# Side-chain changes in a nanobody designed against bacterial dTDP-4-dehydrorhamnose reductase

The target is bacterial dTDP-4-dehydrorhamnose reductase: MGGEQAVQTVDDACLIFRTAWVYTLRTSAGSLRQSGFVNKVLDWARQQETLRVVSDQVANPTWARMLAEITAQVLARGEEYIHERAGLYHLAGGGFASRFEWARLILELDPNRHEQMVKELLPAPTSDFPTPARRPLFSALNCDKFAATFGLRLSAWEAALRMAMDVLK

The starting nanobody, numbered sequentially rather than by an antibody scheme: QVQLQESGGGLVQPGGSLRLSCAASGSIFRLDIMGWYRQAPGKQRELVAAISTSGSTYYADSVKGRFTISRDNAKNTVYLQMNSLKPEDTAVYYCTATSHEREEDYWGQGTQVTVSS

This is the structural model for those sequences.
């Protein structure tokens, strides 16, 4: 698994949640921007008139707050419930996005859109950015097992991003 | 032992349509994501479209509005309806499938699509 996916262990005994493209947003007042794709796109948009973003890497943007909230809901059901359902689950934002589609919506939803210098957002293939390490192109996760087991699902990635940007305001 | 068999390729005039099919055999486990890549001569392989068992889809920008991916979960078969074909769509099209349980990706042998100008 590459750096774009993470494993989240819920307790000692049994629940492992594999997730993808987890993001946070900067906390309010006084905080420097943190690393991470969403914050980088916002920073790049204030520094450059043209952004090139890969369009052939695809996964599930996942808002960390919603991931934590859904995890808490599972834990609240109790230890016996959890032990009976031990195993590996995939848990990530609904739907799929390329990095390019993700960046496009970030810029659209930016609460300070008037500060942007960016005039063009252009798609690019991963091959335009040669690196020594290979990156997987399709890393999207299907979360149906989690949903069937717990009756819960994260929101579509677009809706979660909209909520995250609203909180930032 | 999962095998992916593509069909439906061929020669078509610009503006025409083709429907690709890909059936998976030998699988006793879920194929969580199925999709299509393509590779034109001298170019790198590119992702065209993908679909999950729940119907979530992805399309490359170059094919949005022209191509439609669908799947029949009971038959482990994925389809690509290709409309308004352009010479730039000429490529070998490869079916792919991913099993999260097995942590494996599977590839077909490919089917040629040629759009002659």

All structures and binding effects described here are computational predictions, not laboratory measurements.

## 1. Ser56 to Asp

Mutating the binder's Ser56 to Asp, in CDR2, is predicted to strengthen binding. Both side chains rest against Phe96 in a target loop, so the contacts do not show why a carboxylate is preferred to a hydroxyl. This variant becomes the running best.

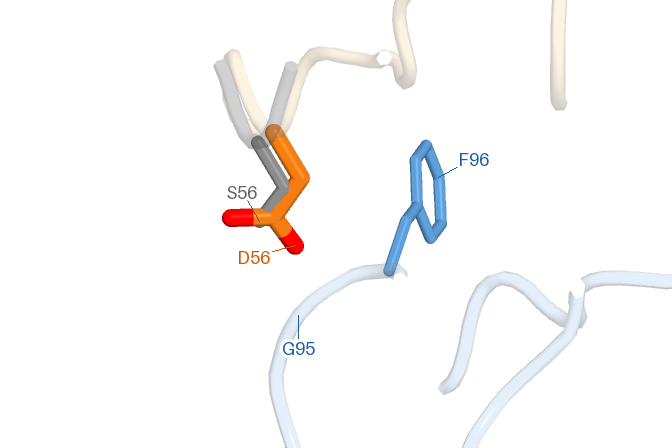
Binder Ser56 to Asp, with the old side chain in gray, the new one in orange, and target Gly95 and Phe96 in blue. Dashes in these pictures mark polar contacts in a single prediction; the text follows the consensus of the predictions, so the two can differ.

## 2. Glu103 to Asp

In CDR3, Glu103 to Asp is predicted to be tolerated, with little change either way. Glutamate forms a salt bridge with Arg18 on a target strand, which the shorter aspartate hardly reaches. The bridge therefore seems to contribute little. The running best keeps Glu103.

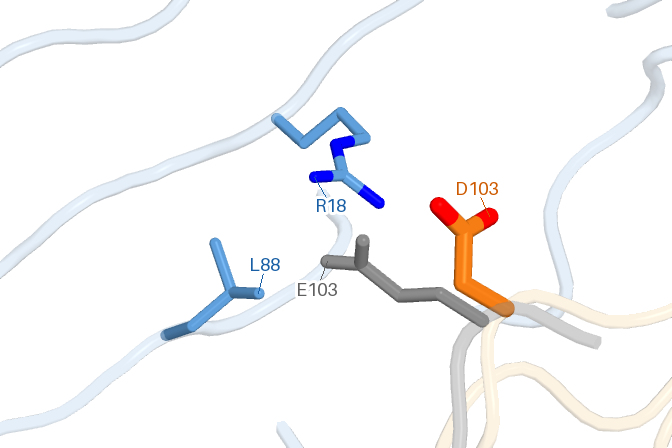
Binder Glu103 to Asp, with target Arg18 and Leu88.

## 3. Ile33 to Val

Changing Ile33 to Val in CDR1 gives a much poorer predicted binder. Isoleucine lies against the target's Phe138 and Ala140, whereas the valine variant cannot be placed on the target with confidence. Losing a methylene group may leave this hydrophobic contact underfilled, and Ile33 stays.

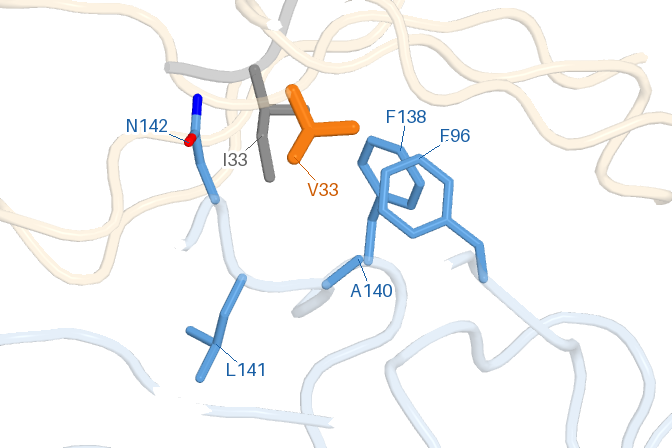
Binder Ile33 to Val, with target residues including Phe138 and Ala140.

## 4. Glu101 to Asp

Shortening the binder's Glu101 to Asp, in CDR3, is expected to help. The glutamate has no consistent partner, but aspartate forms a salt bridge with Lys145 on a target helix. Since the charge is unchanged, the gain probably comes from where the carboxylate is held. Asp101 joins Asp56 in the running best.

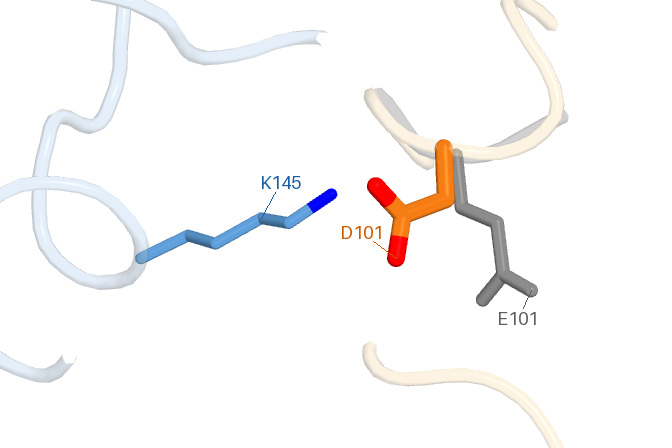
Binder Glu101 to Asp, with target Lys145.

## 5. Asp32 to Asn

The CDR1 mutation Asp32 to Asn is predicted to be very damaging. Aspartate sits against target Asn142 and shares a backbone hydrogen bond with it, while asparagine only grazes it. Binder Leu31 gains a backbone hydrogen bond to that residue, but Thr53 loses its own bond there, and binder His100 trades target His90 for Lys145. Removing the charge appears to disturb a wider network, and the mutation is dropped.

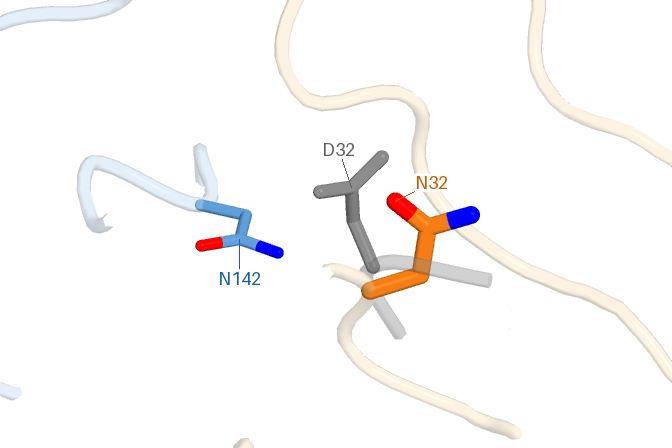
Binder Asp32 to Asn, with target Asn142.

## 6. Asp32 to Glu

Lengthening the binder's Asp32 to Glu is expected to hurt badly. No reliable bound arrangement emerges, so the fate of the contact with target Asn142 is unclear. Taken with the asparagine variant, this suggests that both the charge and the length of aspartate matter. Asp32 remains.

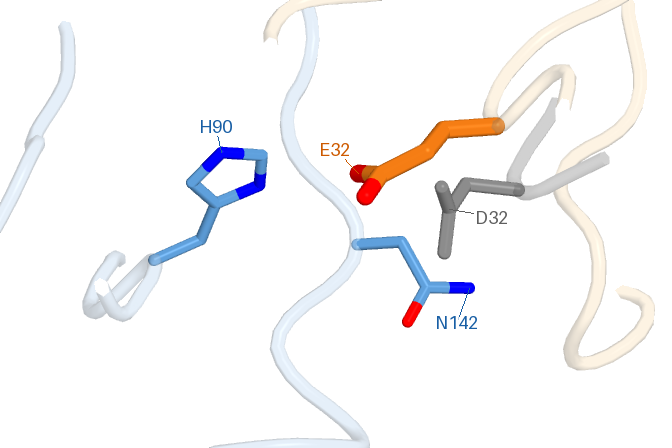
Binder Asp32 to Glu, with target His90 and Asn142.

## 7. Arg30 to Gly

Mutating Arg30 to Gly in CDR1 is predicted to weaken binding greatly. In the running best, arginine forms a salt bridge with Asp144 on a target helix. Glycine makes no lasting contact, and the neighbouring bridge from binder Asp101 to target Lys145 also disappears. Lost charge pairing and a more flexible loop may both contribute, and Arg30 is retained.

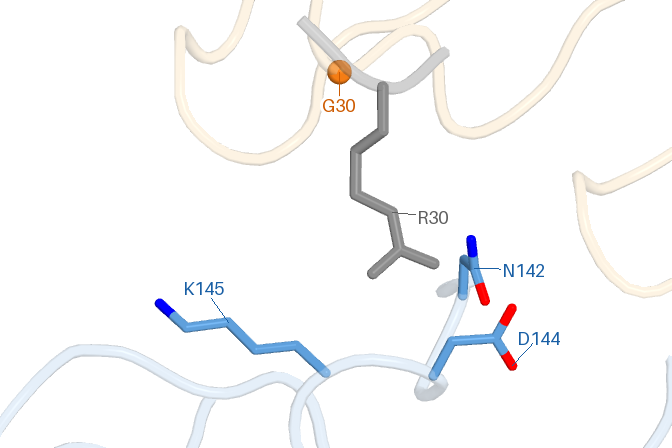
Binder Arg30 to Gly, with target Asn142, Asp144 and Lys145.

## 8. Asp56 to Ser

Returning the binder's Asp56 to Ser yields a poorer predicted binder. Aspartate now touches target Gly95 as well as Phe96, whereas serine reaches only Phe96. Binder Asp101 also loses its salt bridge to target Lys145. Aspartate may seat CDR2 more fully against this loop, and it stays in the running best.

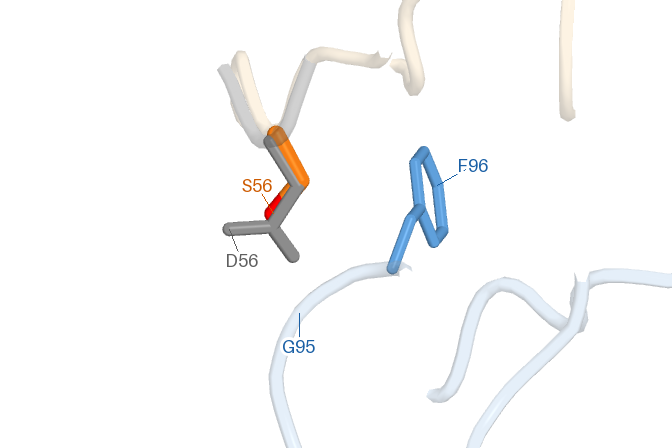
Binder Asp56 to Ser, with target Gly95 and Phe96.

## 9. Arg30 to Phe

Changing the binder's Arg30 to Phe is predicted to be very harmful. An aromatic ring cannot reproduce the salt bridge to target Asp144, and the nanobody's placement becomes uncertain. With neither glycine nor a bulky neutral residue substituting, the positive charge is probably what counts. The variant is set aside.

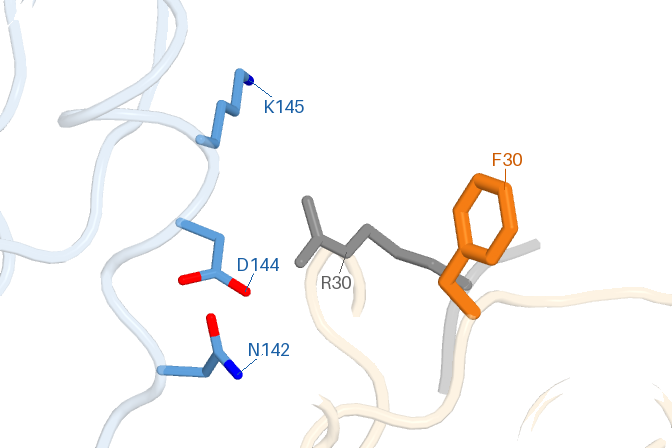
Binder Arg30 to Phe, with target Asn142, Asp144 and Lys145.

## 10. His100 to Gln

The CDR3 mutation His100 to Gln is predicted to be advantageous. Histidine contacts the target's His90, Leu141 and Asn142 and hydrogen-bonds to the Asn142 backbone. Glutamine keeps all of this except the Leu141 contact. Its flexible amide may fit this polar site more easily than a ring, although the contacts alone do not explain the gain. Gln100 is carried forward.

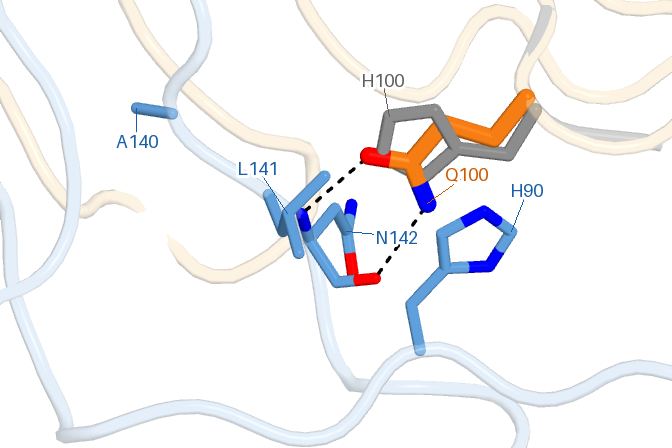
Binder His100 to Gln, with target His90, Ala140, Leu141 and Asn142.

## 11. Asp56 to Ser alongside Gln100

With Gln100 in place, mutating the binder's Asp56 to Ser is predicted to weaken binding. Serine again keeps target Phe96 and gives up Gly95, but this time no other contact is lost. That points to a local benefit of aspartate, which the running best keeps.

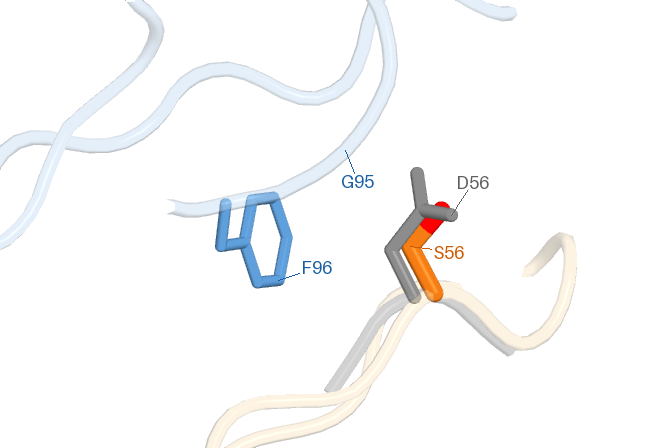
Binder Asp56 to Ser, shown beside target Gly95 and Phe96.

## 12. Ala50 to Tyr

Enlarging Ala50 to Tyr in CDR2 produces a far poorer predicted binder. Either residue meets target Phe138, but with tyrosine the binder's Asp56 loses touch with target Gly95. Binder Ile33 and Leu47 already adjoin Phe138, so an added ring may crowd the site. Ala50 stays.

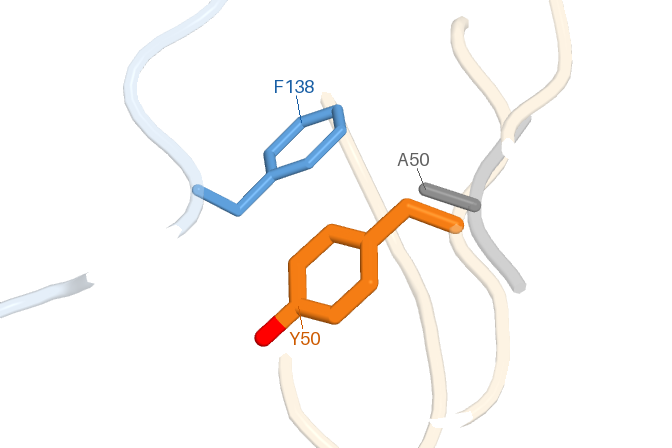
Binder Ala50 to Tyr, with target Phe138.

## 13. Thr53 to Leu

In CDR2, Thr53 to Leu is expected to hurt severely. Threonine hydrogen-bonds to target Asn142 and Asp144, while leucine, lacking a hydroxyl, merely brushes Asn142. Binder Asp32 loses its backbone hydrogen bond, Asp56 its contact with target Gly95, and Lys64 its salt bridge to target Glu101. New contacts from binder Gln100 to target Ala140 and Leu141 do not compensate. The site seems to need a small polar residue, and Thr53 remains.

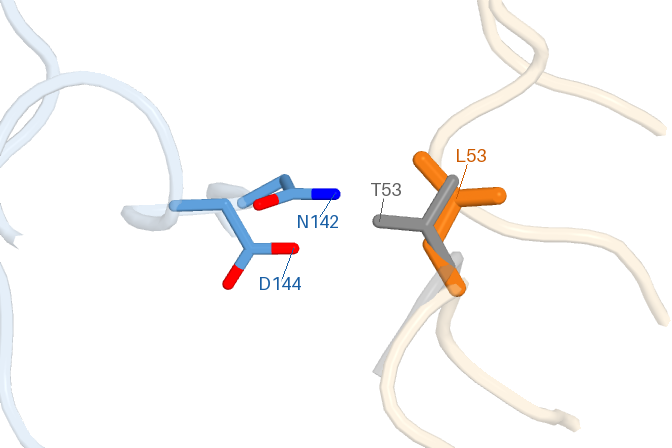
Binder Thr53 to Leu, with target Asn142 and Asp144.

## 14. Ile33 to Trp

Mutating the binder's Ile33 to Trp is predicted to be highly damaging. Isoleucine now nestles against target Phe138, Leu141 and Asn142. Tryptophan instead touches Phe96, Phe138 and Ala140, and hydrogen-bonds to the Ala140 backbone. Meanwhile, binder Asp56 leaves target Gly95 and Phe96, and binder Tyr58 loses its hydrogen bond to target Ser55. The indole apparently makes its contacts at the expense of CDR2, and it is not kept.

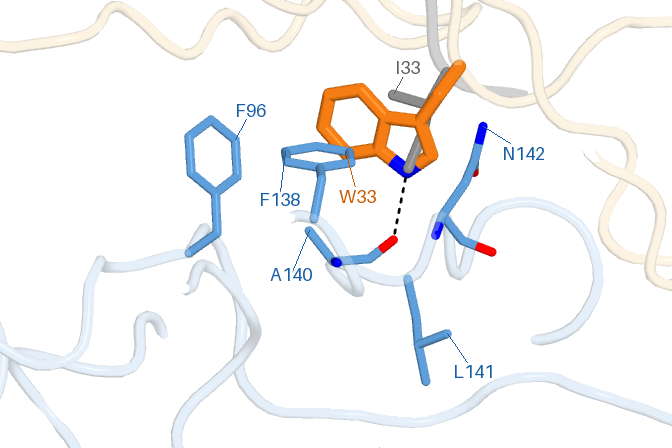
Binder Ile33 to Trp, with target Phe96, Phe138, Ala140, Leu141 and Asn142.

## 15. Tyr58 to Met

The CDR2 mutation Tyr58 to Met is predicted to weaken binding sharply. Tyrosine lies against target Val58 and Phe96 and hydrogen-bonds to the backbone of target Ser55. Methionine keeps the hydrophobic contacts and adds target Ala97, but lacks the hydrogen bond. The nanobody shifts, gaining contacts elsewhere while its Leu47 parts from target Phe138 and its Asp101 from target Lys145. A flexible chain may hold the orientation less well than a ring. The running best is unchanged.

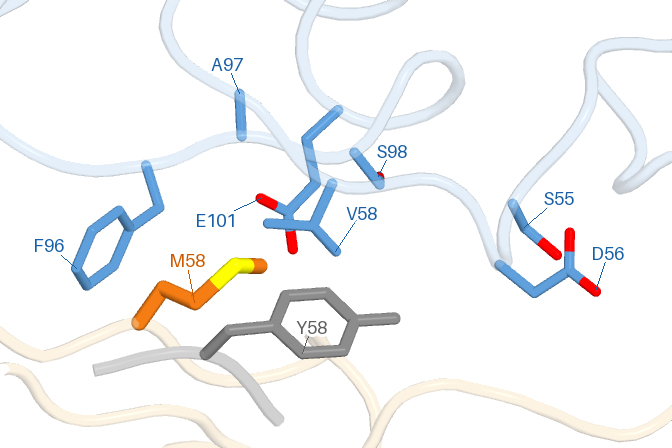
Binder Tyr58 to Met, with target residues including Ser55, Val58, Phe96 and Ala97.

## 16. Asp56 to Gly

Changing the binder's Asp56 to Gly gives a much poorer predicted binder. Glycine loses target Gly95 and scarcely meets Phe96, and the salt bridge from binder Asp101 to target Lys145 breaks. Extra contacts by binder Ile33, Leu47 and Gln100 do not offset this. The order of aspartate, serine and then glycine suggests that side-chain contact with this loop matters. Asp56 is retained.

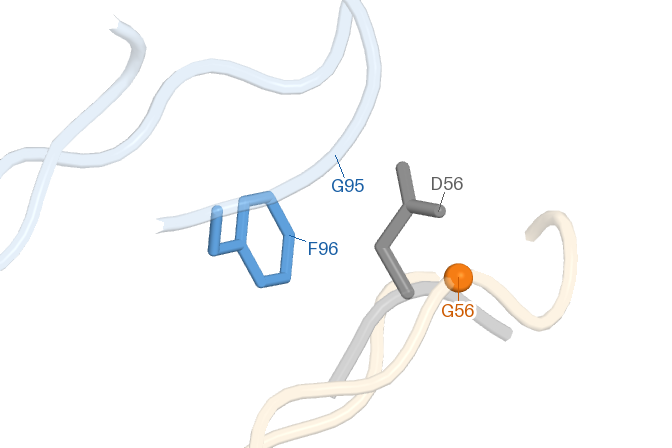
Binder Asp56 to Gly, with target Gly95 and Phe96.

## 17. Tyr58 to Phe

Mutating the binder's Tyr58 to Phe is predicted to be helpful. Without the hydroxyl, the hydrogen bond to target Ser55 is gone, but the ring stays against target Val58 and Phe96 and now also meets Ser98. Methionine lacks that bond too and fares far worse, so the aromatic ring is probably the important feature. Phe58 enters the running best.

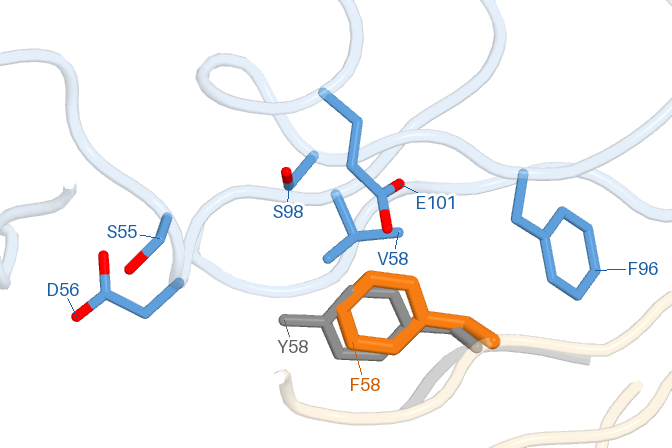
Binder Tyr58 to Phe, with target residues including Ser55, Val58, Phe96 and Ser98.

## 18. Asp101 to Asn

Changing the binder's Asp101 to Asn is predicted to be very harmful. The salt bridge to target Lys145 vanishes, asparagine finds no stable partner, and binder Ile33 loses contact with target Asn142. Because the two side chains are nearly the same size, the missing charge is the likely cause. Asp101 stays.

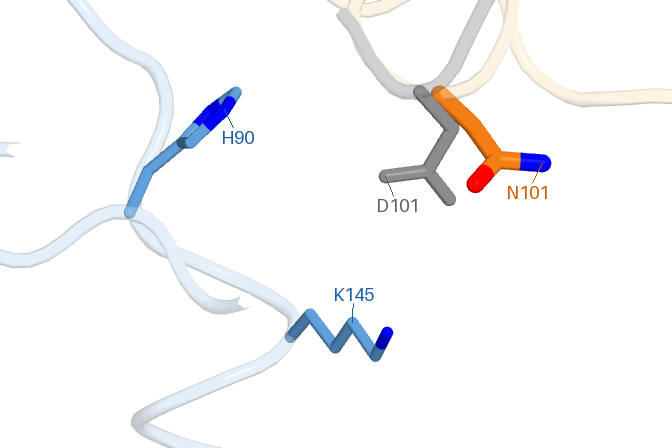
Binder Asp101 to Asn, with target His90 and Lys145.

## The resulting design and what the predictions favor

The overall best is variant 17, which combines Ser56 to Asp, Tyr58 to Phe, His100 to Gln and Glu101 to Asp. It is a far better predicted binder than the starting nanobody, and its interface is modelled with confidence.

Its sequence is: QVQLQESGGGLVQPGGSLRLSCAASGSIFRLDIMGWYRQAPGKQRELVAAISTSGDTFYADSVKGRFTISRDNAKNTVYLQMNSLKPEDTAVYYCTATSQDREEDYWGQGTQVTVSS

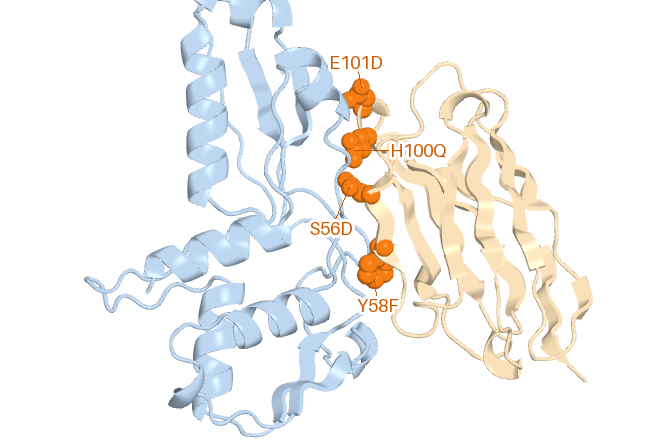
The whole final complex, with the target in pale blue, the binder in pale orange and the side chains that differ from the start as orange spheres.

On the target's hydrophobic loop residues, the predictions favor closely sized side chains. Target Phe138 is met by binder Ile33, Leu47 and Ala50, with isoleucine preferred to valine or tryptophan at position 33 and alanine to tyrosine at position 50. Around target Phe96, they favor a plain aromatic ring at binder position 58 and aspartate at position 56.

Around target Asn142, Asp144 and Lys145, they favor well-placed polar groups on the binder: short acids at positions 32 and 101, the hydroxyl of Thr53 and the amide of Gln100. Arg30 is preferred to both replacements tried, although its salt bridge is not among the final design's contacts, where binder Thr53 and Ser54 hydrogen-bond to target Asp144. The bridge from binder Glu103 to target Arg18 appears dispensable.

The predictions argue against adding bulk beside target Phe138, neutralizing binder Asp32 or Asp101, putting leucine at position 53, removing the ring at position 58, or introducing glycine at positions 30 or 56. Every predicted gain comes from a modest change in a side chain's size or chemistry, though equally modest changes at binder positions 32, 33 and 101 can be very costly.